# Designing a minibinder for a Eubacteriales peptidylprolyl isomerase

The starting design is a helical minibinder of 85 residues that the model cannot place with confidence on its target, a peptidylprolyl isomerase from Eubacteriales. All structures and shifts in binding described here come from a computer model's assessment of predicted interfaces, not from measurements.

Target sequence: MKQNPIATIIFSNGGKVQMELYPDIAPNAVTSFIYLAKQGVYDHYPIERIVPGWVLDMSYHAFHNPKACYFIPNDVKSGKYLEATPGTIGLGGYGAPEIAGGEFFFPLADCPSITGVYPIFGKITDGMEQIRWMEQLKTYPVPYPDAPDVKINTPVRPVFIEKVQIETFGKCYGEPTRLEGIEKPLFWPCIYP

Starting binder sequence: ETDMERYKRLIAAMSPEYKAQLIKIVDETIADLEAADADDEKTLKRIYKRFQIRVQMSTGLIVAAPEGGRDAQIDQLRRLKAEAQ

The two are predicted to dock like this:
Amino acid sequence: MKQNPIATIIFSNGGKVQMELYPDIAPNAVTSFIYLAKQGVYDHYPIERIVPGWVLDMSYHAFHNPKACYFIPNDVKSGKYLEATPGTIGLGGYGAPEIAGGEFFFPLADCPSITGVYPIFGKITDGMEQIRWMEQLKTYPVPYPDAPDVKINTPVRPVFIEKVQIETFGKCYGEPTRLEGIEKPLFWPCIYP
Amino acid sequence: ETDMERYKRLIAAMSPEYKAQLIKIVDETIADLEAADADDEKTLKRIYKRFQIRVQMSTGLIVAAPEGGRDAQIDQLRRLKAEAQ
């Protein structure tokens, strides 16, 4: 039996999250995540949105990085998917249900509105306490530019991903399938300088 | 499964709090669309994009803009609201 990849996310506070990734369920998401991690896209990458009881979001800094400015097919279209529950990891949506991008998020509760909509591609095997610690960080509201009543709940003191380490047990995942012709959001903010 | 069938399934699974948020956003969006000139395509697109952002950020639901003009937009919104009630 081949072993699924293991990712270890190292945060700026010294915390770590270790995850098993599921390429048989979410092949496009796993391939893209591994590719971006190996390209250093997630190095020194800030956590810019924390909504307790809902989601912990990365940021759209990947969207501004030329190495990561692409979309992939959304694996949920296969009909095989994991439930969005605490201790899982998923890729964000960009206004079209058939695509995903390089930004990822952590459900903080059971999220039936996310299940089967966003590709859930991994499960935390160790370090869930780091996610729960970040859930409790103090945040301030940042208005979304085109919908200022929507608030991005941004940590007052930034926490970064310092590095994502990948173990594939010798399997090569290659480059992601990149989709073309998809309008990119122009106003998704990078909040921290 | 059609887009509307998917939306109905996902809305049915929402908590009462998220359903209430969806209803509020839908009501406000319909009011904005009704106040807009039906021939002002730029304004109609801006209103609907704002709706899409609000719903996605509040509930996770991704709603595609319908084909057609303001009447199609309002029809879709009313169907979403009906499922949340």

Each round changes the best binder so far, called the template, and is compared with it.

## Round 1: A13→F

A13→F, in the binder's first helix, is disfavored by the calculation. A methyl group gives way to a large aromatic ring, but neither version is placed reliably enough for contacts to explain the result. Alanine stays.

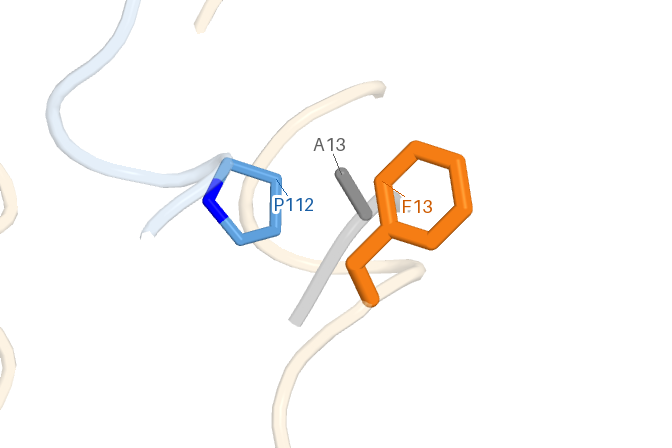
A13→F near target P112, with the old side chain in gray, the new one in orange and the target in blue. Only one of the repeated predictions is pictured each time, with dashes for its possible hydrogen bonds; some don't hold up in repeat predictions, and the text doesn't count them.

## Round 2: A13→Y

With A13→Y, predicted binding is again reduced. Tyrosine adds a hydroxyl to the ring, yet the binder still finds no settled position. Neither aromatic residue improves on alanine, so the starting design remains the template.

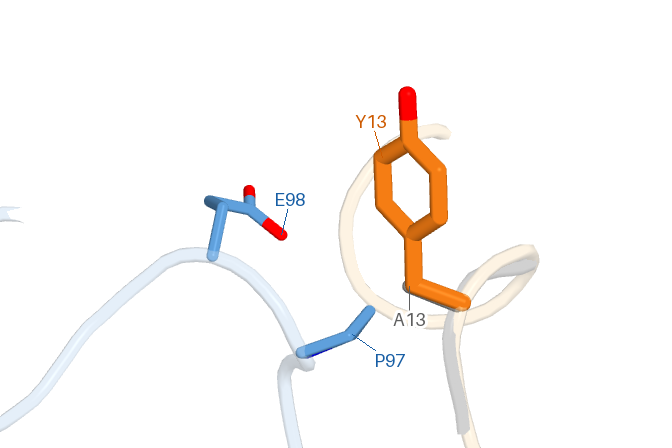
A13→Y near target P97 and E98, with the old binder laid onto the new pose.

## Round 3: R54→L and I62→H

Combining R54→L in helix 3 with I62→H in a loop makes the design less likely to bind, by the model. The first change removes a positive charge, and the second makes a hydrophobic position more polar. The pose is uncertain before and after, and the two effects cannot be separated. Both changes are dropped.

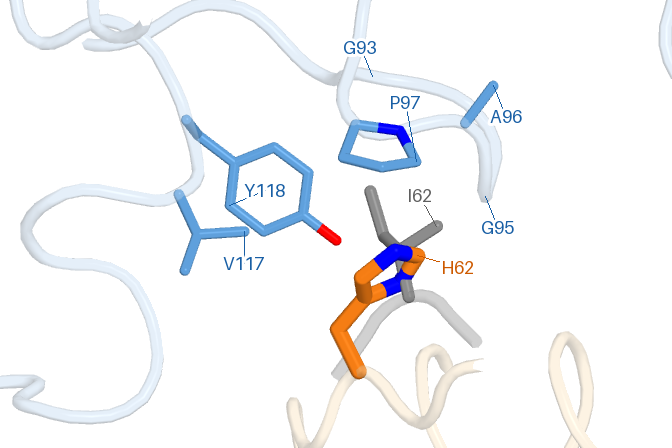
I62→H with target G93, G95, A96, P97, V117 and Y118.

## Round 4: K49→R

K49→R, in helix 3, is predicted to stabilize the complex and enters the template. The binder now takes a definite position, with the new arginine grazing the target's loop residues Y94, G95, A96 and E183. Arginine keeps lysine's charge but spreads it over a flat group with more hydrogen-bond donors. That may suit a patch offering an aromatic ring, backbone carbonyls and an acid, although such light contacts only partly explain the gain.

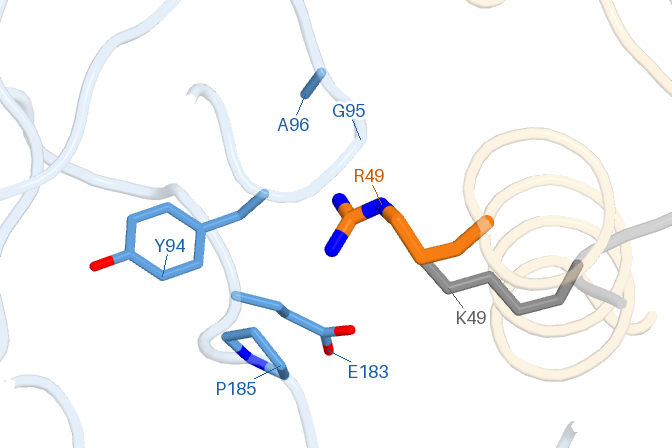
K49→R with target Y94, G95, A96, E183 and P185.

## Round 5: R46→M

R46→M, also in helix 3, is predicted to diminish binding. The arginine brushes target L186, whereas methionine makes no lasting contact, despite being hydrophobic like the leucine. Binder L10 comes to rest against target P112, but this apparently does not make up for the lost contact or charge. The template keeps R46.

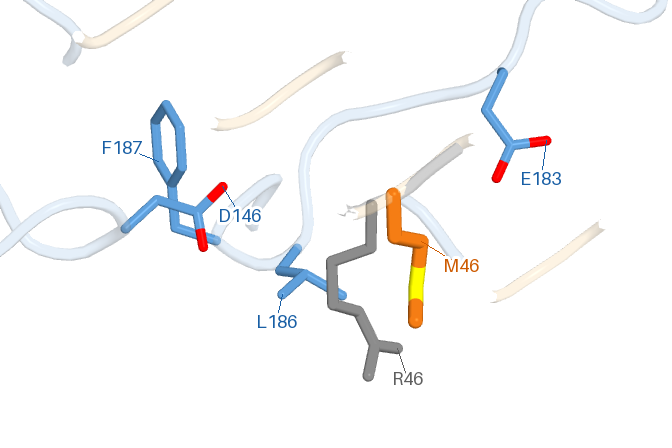
R46→M with target D146, E183, L186 and F187.

## Round 6: R54→L

Predicted binding is essentially unchanged by R54→L alone. The arginine lies against target A147 and V150 and forms a salt bridge with target D149. Leucine gives up the bridge, keeps the nonpolar contacts and also reaches target Y144.

Elsewhere, binder K24 takes over the pairing with target D149, binder M57 gains a backbone hydrogen bond to target R49, and binder E28 comes close to the like charge of D149. These gains and costs plausibly cancel, and the template stays as it is.

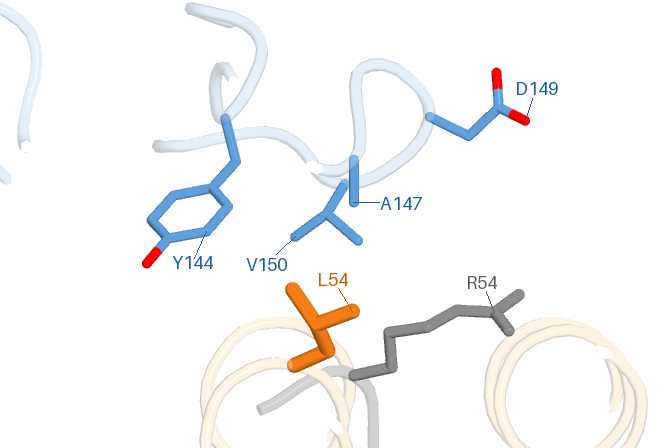
R54→L with target Y144, A147, D149 and V150.

## Round 7: R49→N and G60→S

Together, R49→N and G60→S are predicted to destabilize the complex. The shorter, neutral asparagine leaves the patch around target Y94 and sits against target P185. In the binder's loop, serine retains glycine's backbone hydrogen bond to target S113 and adds contact with target W54.

The pose also shifts. Binder R50 meets target A147, but binder Q52, Q56 and I62 lose their packing against target G95, Y118 and P97, respectively. Those losses may explain the result, though neither change can be singled out. Neither is kept.

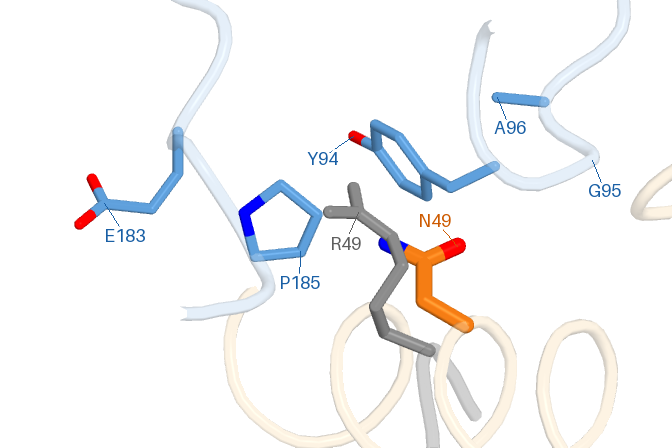
R49→N with target Y94, G95, A96, E183 and P185.

## Round 8: M57→F and S58→N

The pair M57→F and S58→N, in helix 3, is favored by the calculation, and both are carried forward. Phenylalanine rests on the same target residues as methionine, R49 and V150, where its broad, rigid ring may fit better than a flexible chain. Asparagine lightly touches target V150, while serine had no steady partner.

Binder R54 also packs more closely against target D149, and binder R50 loses a hydrogen bond to the backbone of target D146. This round alone cannot divide the credit between the changes.

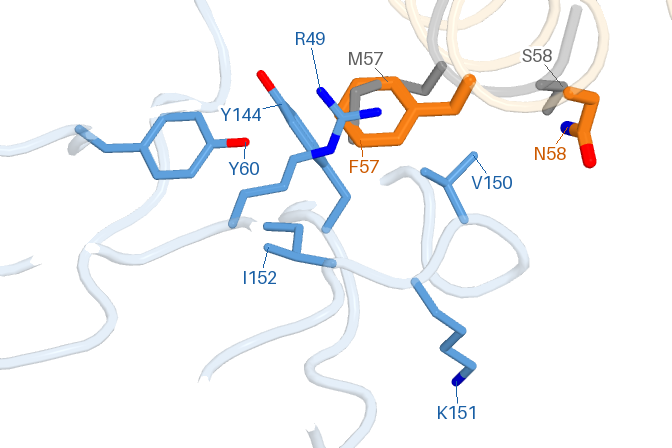
M57→F and S58→N with target R49, Y60, Y144, V150, K151 and I152.

## Round 9: R49→M and R54→Q

After R49→M and R54→Q, predicted binding is sharply reduced. In the template, binder R49 skims target Y94 and P185, while binder R54 lies along target A147, D149 and V150 and pairs with the aspartate's charge. With both arginines replaced by neutral residues, the model no longer finds a reliable pose. The lost salt bridge may contribute, but its loss was tolerated in round 6, so it is unlikely to be the whole explanation. Both arginines stay.

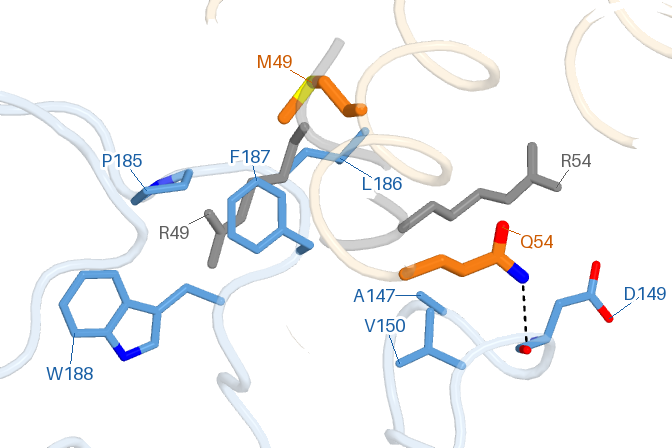
R49→M and R54→Q with target A147, D149, V150 and P185 through W188.

## Round 10: R54→W

R54→W is strongly disfavored by the calculation and is discarded. The arginine's salt bridge and fit along target A147, D149 and V150 give way to an uncertain pose for the whole binder. Since leucine was tolerated here in an earlier template, tryptophan's bulk and rigid shape may matter more than its lack of charge.

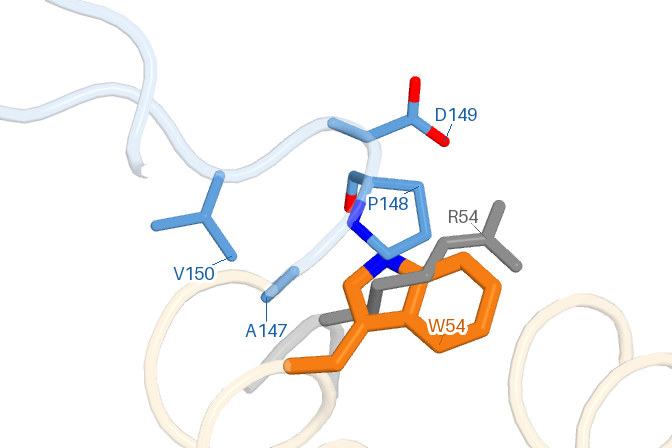
R54→W with target A147, P148, D149 and V150.

## Round 11: R54→P and F57→H

With R54→P and F57→H, the design is far less likely to bind, by the model. Both original side chains lean on target V150, and without them the binder has no dependable placement. Proline lacks the backbone NH that a helix needs and may distort helix 3, while histidine offers target R49 and V150 a smaller, more polar ring. Either or both could be responsible, and the template is unchanged.

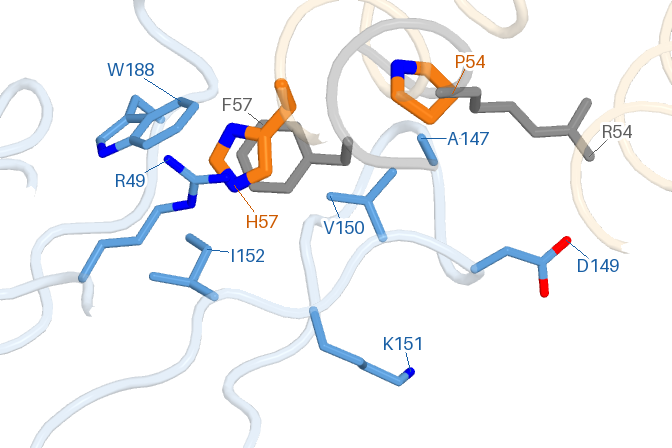
R54→P and F57→H with target R49, A147, D149, V150 and W188.

## Round 12: R6→N and Q56→I

R6→N in helix 1 and Q56→I in helix 3 are jointly predicted to diminish binding. The long arginine reaches target V117, but asparagine finds no steady contact. Isoleucine settles against target G95, yet its hydrocarbon side chain cannot reproduce glutamine's hydrogen bond to target Y118. Either loss could matter, and both changes are set aside.

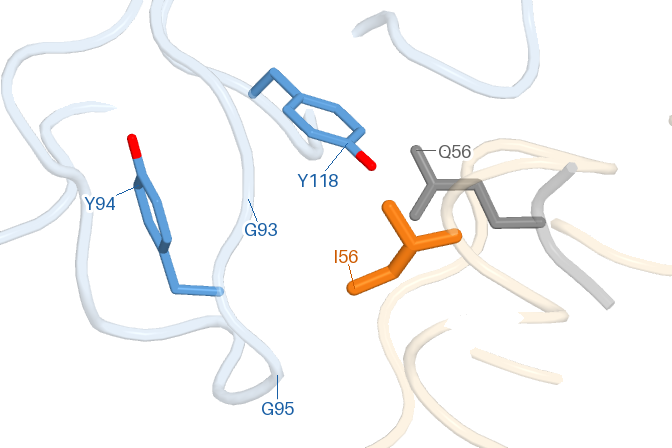
Q56→I with target G93, Y94, G95 and Y118.

## Round 13: R49→E

The binder's charge reversal R49→E is predicted to destabilize the complex. Arginine only brushes target Y94 and P185, whereas glutamate lies against target L186 and hydrogen-bonds to its backbone, so the contacts alone do not explain the loss. One possibility is that a negative charge is poorly suited to loops that carry target E98 and E183. Arginine is retained.

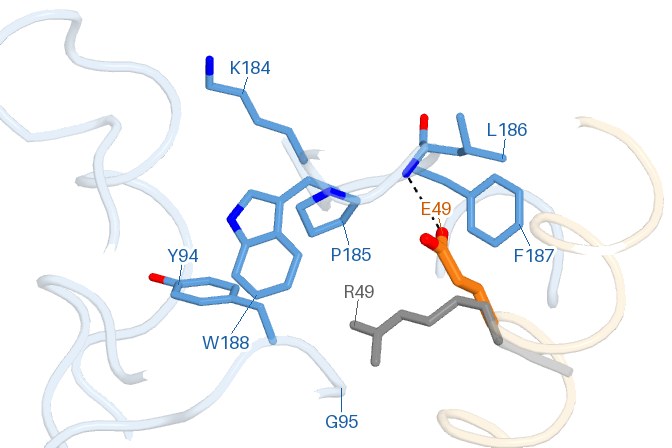
R49→E with target Y94, G95 and K184 through W188.

## Round 14: F57→M

Reverting with F57→M, while keeping binder N58, reduces predicted binding. Methionine still touches target R49 and V150, and binder R50 regains its hydrogen bond to the backbone of target D146, but binder R54 loses its packing against target D149. This isolates a contribution from phenylalanine, perhaps through a better fit or through support for the nearby R54. The template keeps F57.

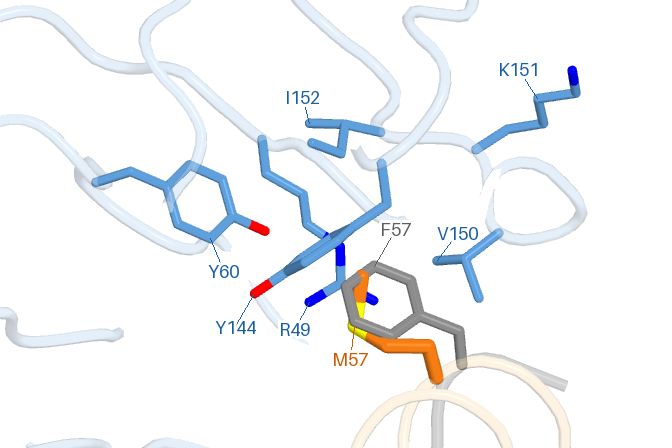
F57→M with target R49, Y60, Y144, V150, K151 and I152.

## Round 15: G60→E

The loop change G60→E is predicted to boost binding and joins the template. The backbone hydrogen bond to target S113 survives, and the new side chain lies against target W54, on a strand. Binder R50 also recovers its hydrogen bond to the backbone of target D146. Covering the tryptophan with glutamate's methylene groups may be the benefit. Serine reached it too in the disfavored round 7, but there R49→N came with it.

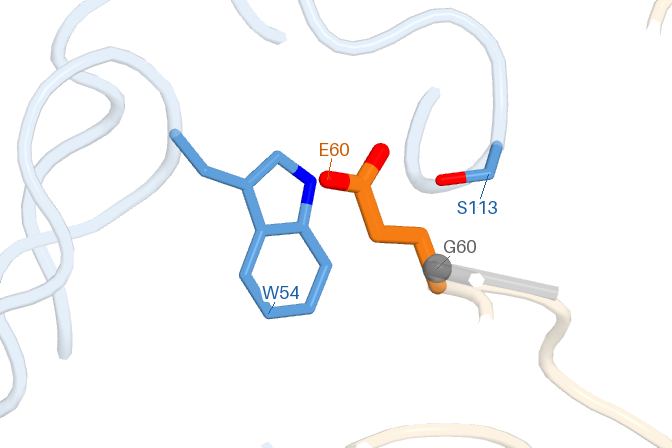
G60→E with target W54 and S113.

## Round 16: Q21→K and R46→Y

With Q21→K and R46→Y, predicted binding is improved, and both are kept. Binder position 21, in helix 2, has no steady target contact before or after. At position 46, arginine by now forms a salt bridge with target D146 and rests on target L186; tyrosine keeps only the leucine contact. Binder N58 also gains a hydrogen bond to the backbone of target D149.

A ring may cover the leucine better than arginine or the methionine of round 5, but an indirect effect of the lysine cannot be excluded.

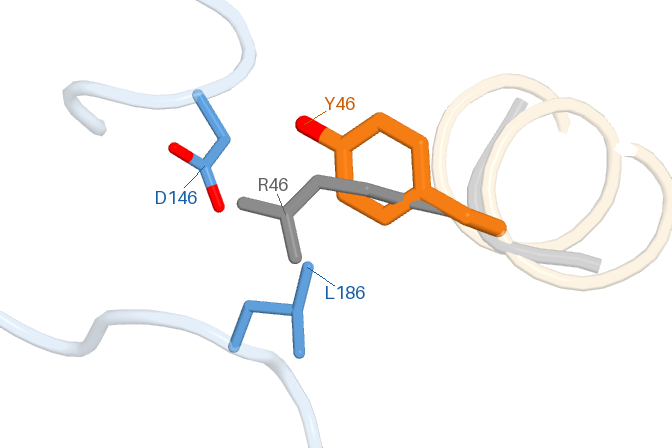
R46→Y with target D146 and L186.

## The final design

The best design comes from round 16 and carries Q21→K, R46→Y, K49→R, M57→F, S58→N and G60→E. Its predicted binding is greatly improved over the start, and its interface is modelled with confidence.

Final binder sequence: ETDMERYKRLIAAMSPEYKAKLIKIVDETIADLEAADADDEKTLKYIYRRFQIRVQFNTELIVAAPEGGRDAQIDQLRRLKAEAQ

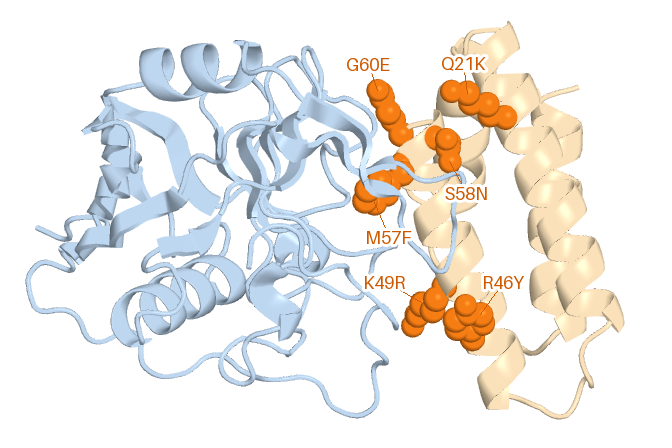
The final complex, with the target in pale blue, the binder in pale orange and side chains that differ from the start as orange spheres.

## What this target wants from a binder

The predictions favor an interface built around binder helix 3, which lies mostly against target loops. Phenylalanine is preferred to methionine at binder position 57, where it meets target R49, V150 and W188. Binder I53 adds hydrophobic contact with target Y94, Y144 and V150, and binder Y46, adopted in a paired change, covers target L186.

Polar side chains surround these contacts. Arginine is the favored choice at binder position 49, ending up against target Y94 and in a salt bridge with target E98. Binder R54 pairs with target D149, although leucine was tolerated earlier. Binder Q52 touches target Y94, while binder Q56 and N58 hydrogen-bond to target Y118 and the D149 backbone, respectively.

Beyond that helix, glutamate is favored over glycine at binder position 60, beside target W54, and hydrophobic binder I62 nestles among target G95, I114, V117 and Y118. From helix 1, binder R6 and L10 reach target V117 and S113.

In the binder, the calculations argue against an acid at 49, tryptophan at 54, methionine at 46 and, at least in the starting design, aromatic rings at 13. Paired changes also counsel against neutralizing both 49 and 54, combining proline at 54 with histidine at 57, or giving up R6 and Q56 together.